# Ranking antibody variants against an ASCH domain

A glutamate in a loop of the target, an ASCH domain-containing protein, gave this site its character: it sat between a leucine and an aspartate, facing an arginine from the antibody's CDR-H3.

Target sequence: MINLIKFNKKYYQSIIDGIKTQTLRTSNKRLLEDEIVKAIFPGTELELKIKITDIGYKQFKYLNEEDAMLEGYDSLDELKKDLLSIYPRLDNFDRLYYYRFKVVDDNA

Starting Fv: VH: QVQLVQSGAEVKKPGSSVKVSCKASGYDFGGNFIHWVRQAPGQGLEWIGVINPFDDRTAYNQKFKGRATITADKSTSTAYMELSSLRSEDTAVYYCARRGFHNGEDDRRPGVWGQGTLVTVSS VL: QIQLTQSPSSLSASVGDRVTITCSASSSSYDMYWYQQKPGKAPKAWIYKTSNLYSGVPSRFSGSGSGTDYTLTISSLQPEDFATYYCQQTYNAQKTFGGGTKVEIK

That glutamate was Glu33. Target residues carry no prefix here, while H: and L: mark the antibody's heavy and light chains, each numbered sequentially. However plausible they look, all structures and binding effects below were computed, not measured. Each round made one mutation in the best design so far.

## CDR-H2, CDR-L1 and the base of CDR-H3

Round 1 made H:D55W in CDR-H2, where the aspartate hydrogen-bonded to Asn28 and lay against Arg30, with a backbone hydrogen bond there too. The predicted verdict was strongly destabilizing for binding. No reliable bound pose emerged, perhaps because the indole was too bulky for this polar loop.

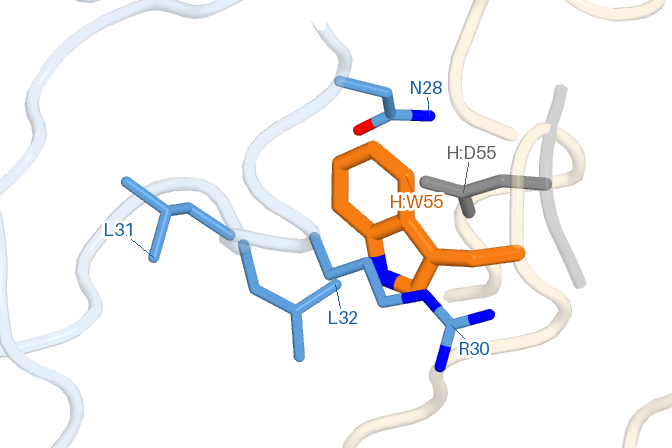
H:D55W beside target Asn28 and Arg30, with the old side chain gray, the new one orange and target residues blue. Throughout, dashed lines are the polar contacts of just the one model drawn; some don't hold up in repeat predictions, and the text doesn't count them.

Round 2 offered Asn28 and Arg30 a neutral amide instead, H:D55Q. All told, the variant was predicted to bind far more weakly. It could not be placed confidently either, suggesting that polarity alone was no substitute for aspartate.

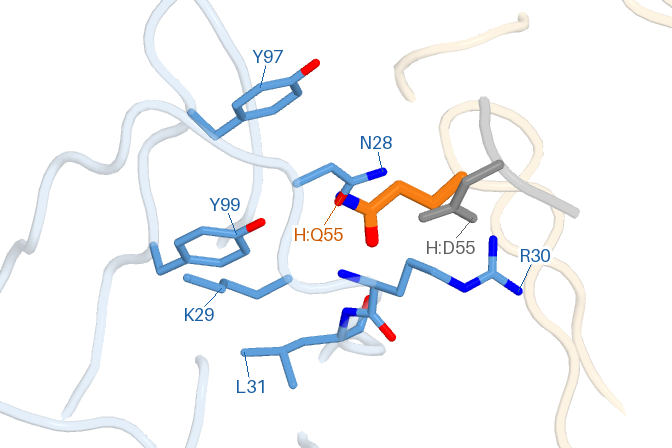
H:D55Q laid onto the earlier design's pose, near target Asn28, Lys29 and Arg30.

Round 3 moved to CDR-L1 with L:Y30L. The tyrosine had rested on Val104 and hydrogen-bonded to the Asp105 backbone. According to the structural model, the mutation left binding essentially unaffected. Leucine kept Val104 and reached Lys51, which may have offset the lost hydrogen bond. It was not retained.

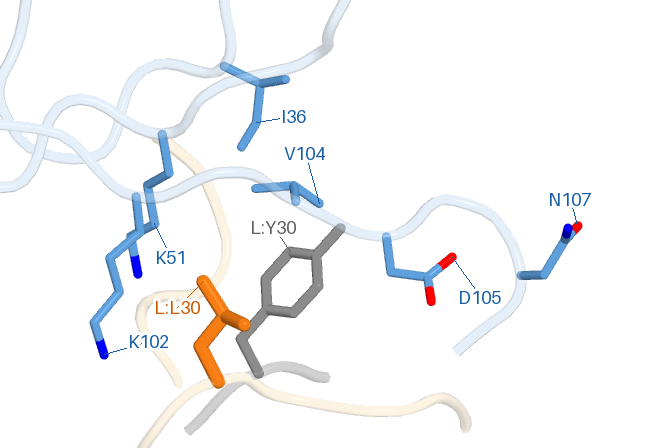
L:Y30L among target Lys51, Lys102, Val104 and Asp105.

Round 4 made H:R99L in CDR-H3, replacing an arginine that lay against Glu33 and formed salt bridges with it and Asp34. With this mutation, the antibody was expected to bind much less tightly. The model settled on no trustworthy pose, probably because leucine offered that acidic pair neither charge nor hydrogen bonds.

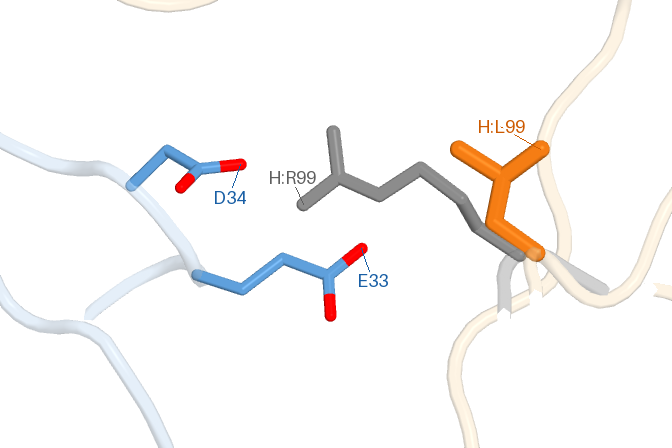
H:R99L laid onto the earlier design's pose, with target Glu33 and Asp34.

Round 5 tried H:D55E, lengthening the acid beside Asn28 and Arg30 by one methylene. Here the predicted binding verdict was heavily unfavorable, and the pose was again uncertain. Since glutamate kept the charge yet fared like tryptophan and glutamine, aspartate's short reach seemed to matter. The starting design still stood.

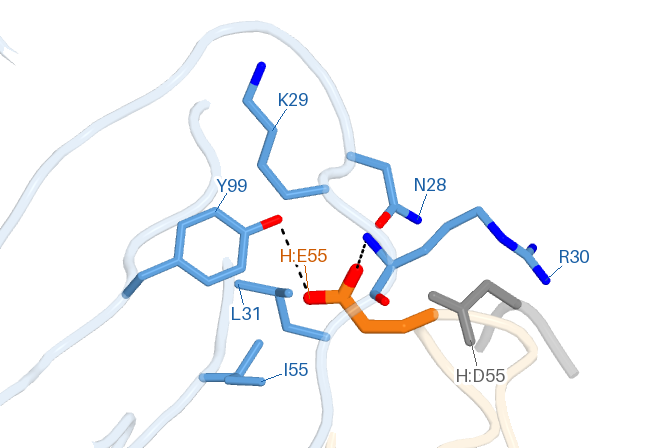
H:D55E near target Asn28, Lys29, Arg30 and Leu31.

Round 6 made L:Y30D, exchanging the tyrosine on Val104 and Asp105 for a small acid. Assessed for target binding, the variant was predicted to hold more strongly than the best design so far, and it was carried forward. The aspartate formed salt bridges with Lys51 and Lys102. Given leucine's neutral result, this basic patch apparently rewarded complementary charge over hydrophobic contact.

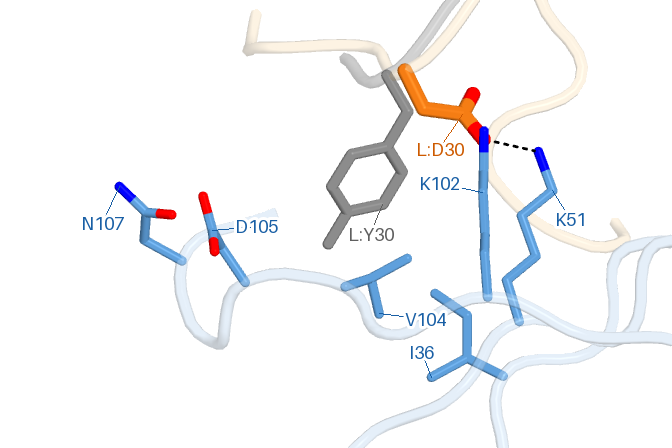
L:Y30D with target Lys51, Lys102, Val104 and Asp105.

## CDR-H1 along Tyr57 and Glu33

Round 7 introduced H:G30F at a glycine that only grazed Tyr57. The computed verdict was neutral for binding. Phenylalanine did settle against Tyr57, but the added contact brought no evident benefit, and glycine stayed.

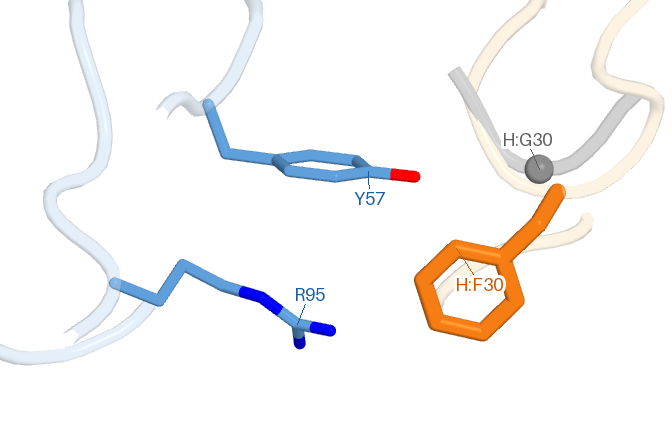
H:G30F beside target Tyr57 and Arg95.

Round 8 put a small polar side chain at the same glancing contact, H:G30S. All told, the modelled variant bound about the same and was not kept. Serine also merely brushed Tyr57, so the position appeared tolerant of quite different sizes.

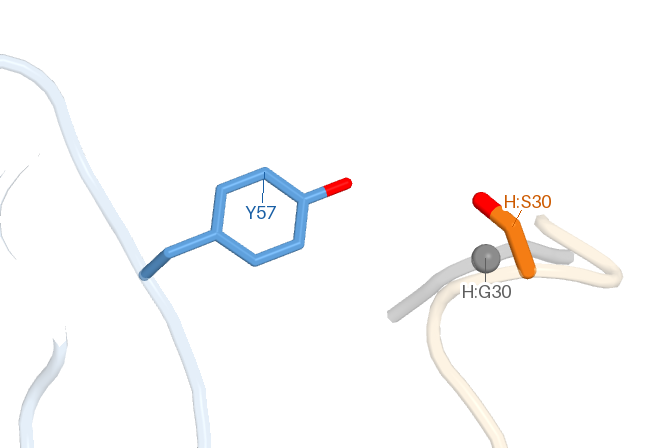
H:G30S beside target Tyr57.

Round 9 made H:F33N, removing a ring that lay across Leu32, Glu33 and Ile55. According to the structural model, the mutation increased binding, and it was kept. Asparagine still touched Leu32 and Glu33 and added a hydrogen bond to the Glu33 backbone.

The pose also shifted. H:Asp28 gained a salt bridge with Arg95 and traded its hydrogen bond to Tyr57 for a backbone one plus packing, while H:Phe54 left Tyr57 and Arg95. An amide plausibly suited the loop's backbone better than a ring, although the repositioning may have contributed.

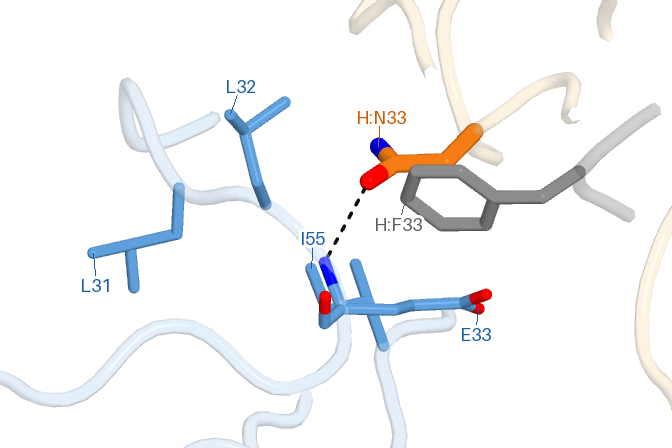
H:F33N with target Leu31, Leu32, Glu33 and Ile55.

## CDR-H3, CDR-H1 and the Asp54 strand

Round 10 made H:F101L in CDR-H3, where phenylalanine had leaned on Asp54 and Arg100. With leucine, the antibody was expected to bind much more tightly, and this became the best design so far. Leucine sat against Asp54 and Tyr98. Next door, H:His102 gained a backbone hydrogen bond to Asp54, as did H:Asn103 to Asp54 and Arg100, while L:Lys49 lost its salt bridge with Asp54. The smaller side chain probably let the loop seat better against the target's strands.

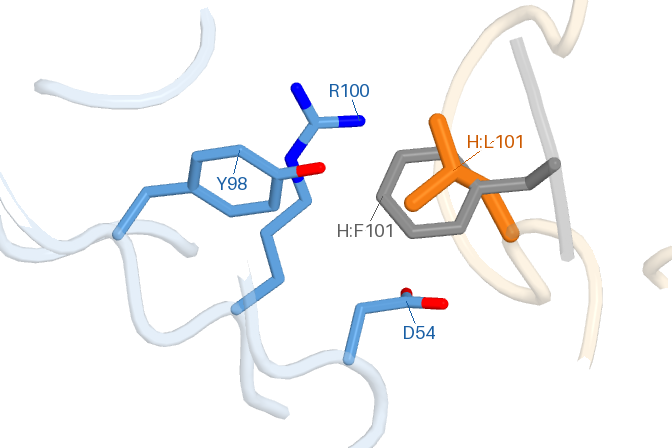
H:F101L with target Asp54, Tyr98 and Arg100.

Round 11 tried H:D28T in CDR-H1. The aspartate touched Tyr57 and Arg95, with a backbone hydrogen bond to the former and a salt bridge to the latter. For this mutation, the predicted verdict was very unfavorable. Threonine hydrogen-bonded to both residues but could not pair charges. The backbone bonds from H:His102 and H:Asn103 also vanished, and L:Lys49 returned to Asp54. The Arg95 salt bridge may therefore have steadied the wider pose.

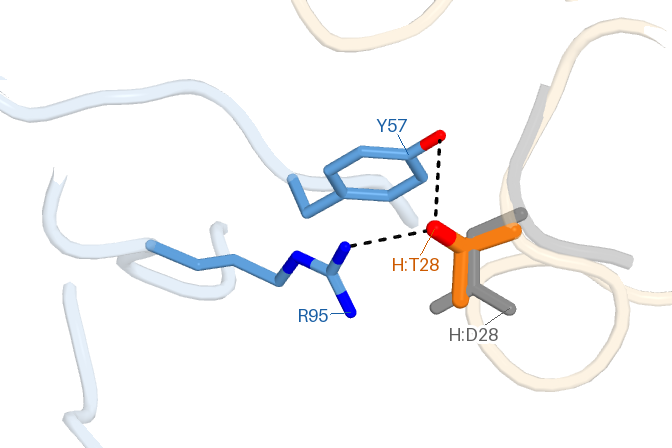
H:D28T beside target Tyr57 and Arg95.

Round 12 made H:R108N in CDR-H3. This arginine hydrogen-bonded to the Tyr62 backbone while sitting near another positive charge, Lys58. In computed binding, the variant fell far below the best design so far. Asparagine found no lasting partner, H:Asn103 lost its backbone bonds, and H:Arg57 stopped packing against Arg30. Reaching Tyr62 seemingly mattered more than relieving any repulsion.

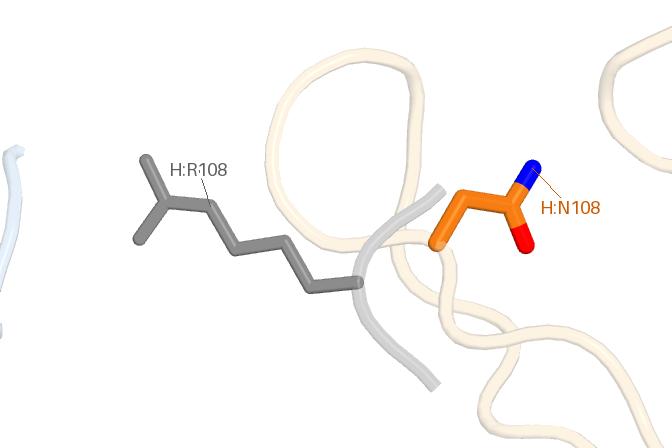
H:R108N, with the old binder laid onto the new pose and no target residue near enough to draw.

## Around Glu33, Asp34 and the CDR-H3 loop

Round 13 made H:H35E at a CDR-H1 histidine that hydrogen-bonded to Glu33. The modelled verdict was severely destabilizing for binding. No dependable pose was found, so any explanation was tentative, but a carboxylate facing Glu33 would likely have repelled it.

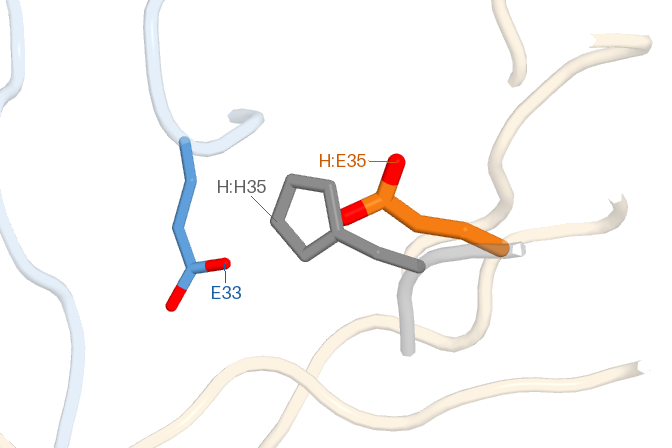
H:H35E with target Glu33.

Round 14 tried H:R109Q, at a CDR-H3 arginine that formed a salt bridge with Glu33 and hydrogen-bonded to the Ile55 backbone. All told, the variant was predicted to bind more weakly. Glutamine made no persistent contact, and the backbone bonds from H:His102 and H:Asn103 disappeared. Arginine's charge and length had probably helped anchor the loop.

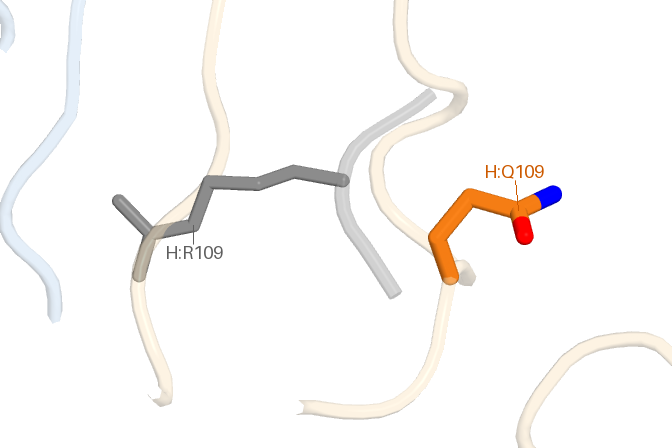
H:R109Q, with the old binder laid onto the new pose and no target residue within drawing distance.

Round 15 revisited the histidine bonded to Glu33 with H:H35N. According to the structural model, binding decreased, though less than with glutamate. Asparagine did not consistently touch the target, perhaps being too short. L:Asp30, L:Asn92 and L:Ala93 picked up contacts with Lys51, Ile36 and Asp34, respectively, but H:Leu101 lost Tyr98, H:Arg108 lost Tyr62 and L:Tyr91 lost Asp105. Histidine stayed.

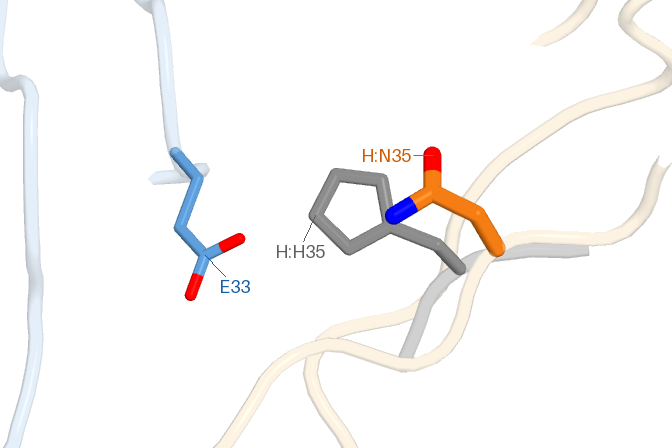
H:H35N with target Glu33.

Round 16 made H:R108Y, placing an aromatic ring where arginine reached the Tyr62 backbone near Lys58. With tyrosine, the antibody was expected to bind less tightly. The ring held no stable contact. H:Asp107 gained a salt bridge with Lys58, but hydrogen bonds from H:Gly30 to Asn28, H:Asn52 to Lys29 and H:Asn103 to Asp54 were lost. Like asparagine, tyrosine apparently could not stand in for a long, flexible donor.

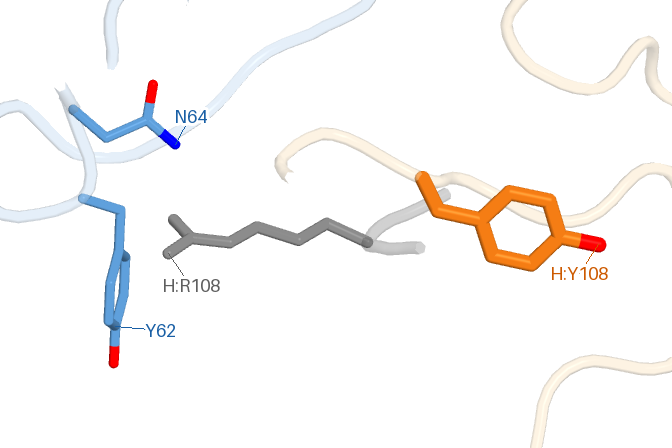
H:R108Y near target Tyr62 and Asn64.

Round 17 made L:K95R in CDR-L3, where lysine lay against Asp34 in a salt bridge. The predicted binding verdict was sharply unfavorable. Arginine kept the bridge and added a hydrogen bond to the Glu33 backbone, while H:Arg108 lost Tyr62 and L:Tyr91 lost Asp105. The larger head group may have nudged the interface, but the local contacts did not explain so large a drop.

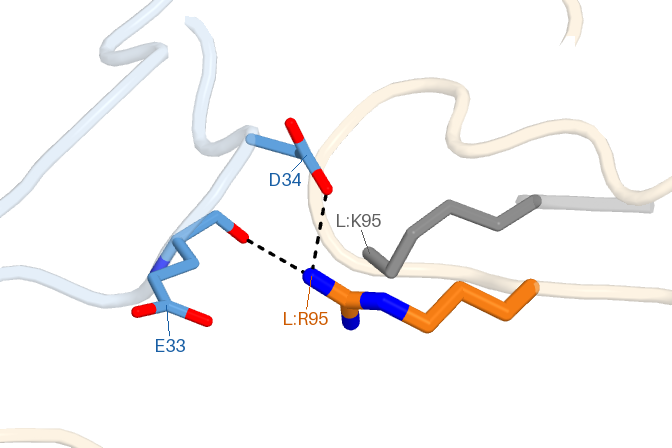
L:K95R beside target Glu33 and Asp34.

Round 18 tried H:L101I, swapping the leucine on Asp54 and Tyr98 for its isomer. Judged on predicted binding, the variant was weaker than the best design so far. Isoleucine touched the same residues, but H:Arg108 lost Tyr62, and H:Asp107 gained salt bridges with Lys58 and Arg100 while approaching the like-charged Asp67. Branching nearer the backbone may have altered how the loop sat.

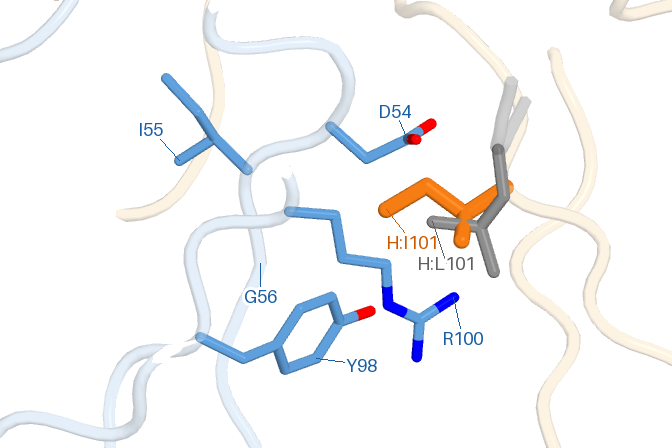
H:L101I with target Asp54, Tyr98 and Arg100.

## What the target wanted from a binder

The overall best was the round 10 design, carrying L:Y30D, H:F33N and H:F101L. Its complex was modelled with confidence, and its predicted binding was far better than that of the start.

Final Fv: VH: QVQLVQSGAEVKKPGSSVKVSCKASGYDFGGNNIHWVRQAPGQGLEWIGVINPFDDRTAYNQKFKGRATITADKSTSTAYMELSSLRSEDTAVYYCARRGLHNGEDDRRPGVWGQGTLVTVSS VL: QIQLTQSPSSLSASVGDRVTITCSASSSSDDMYWYQQKPGKAPKAWIYKTSNLYSGVPSRFSGSGSGTDYTLTISSLQPEDFATYYCQQTYNAQKTFGGGTKVEIK

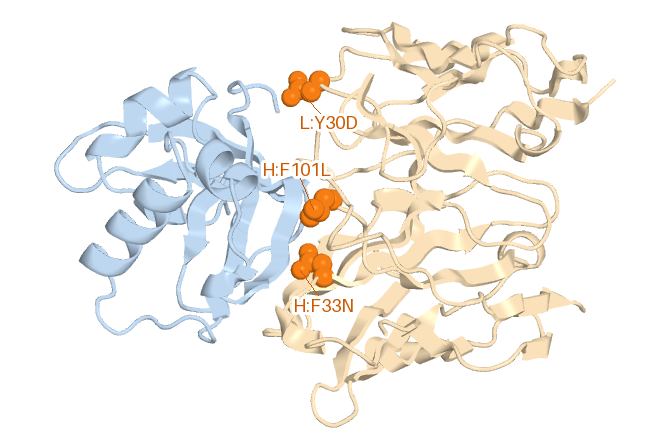
The whole final complex, with the target pale blue, the binder pale orange and side chains that differ from the start as orange spheres.

The predictions favored surrounding Glu33 and Asp34 with positive charges and hydrogen-bond donors: arginine at H:99 and H:109, lysine at L:95, histidine at H:35 and asparagine at H:33. The target's basic residues were best met by aspartates, with H:Asp55 on Arg30, H:Asp28 on Arg95 and L:Asp30 on Lys102 in the final model. In CDR-H3, they favored leucine at H:101, alongside backbone bonds to Asp54 and Arg100, and arginine at H:108 to reach Tyr62. H:30 tolerated both substitutions tried.

They argued against neutralizing those charged anchors, placing an acid opposite Glu33, or keeping phenylalanine at H:33 or H:101. Conservative swaps deserved caution too: H:D55E, L:K95R and H:L101I all preserved the side chain's general chemistry yet lowered predicted binding, suggesting that this site was sensitive to length and shape as well as charge.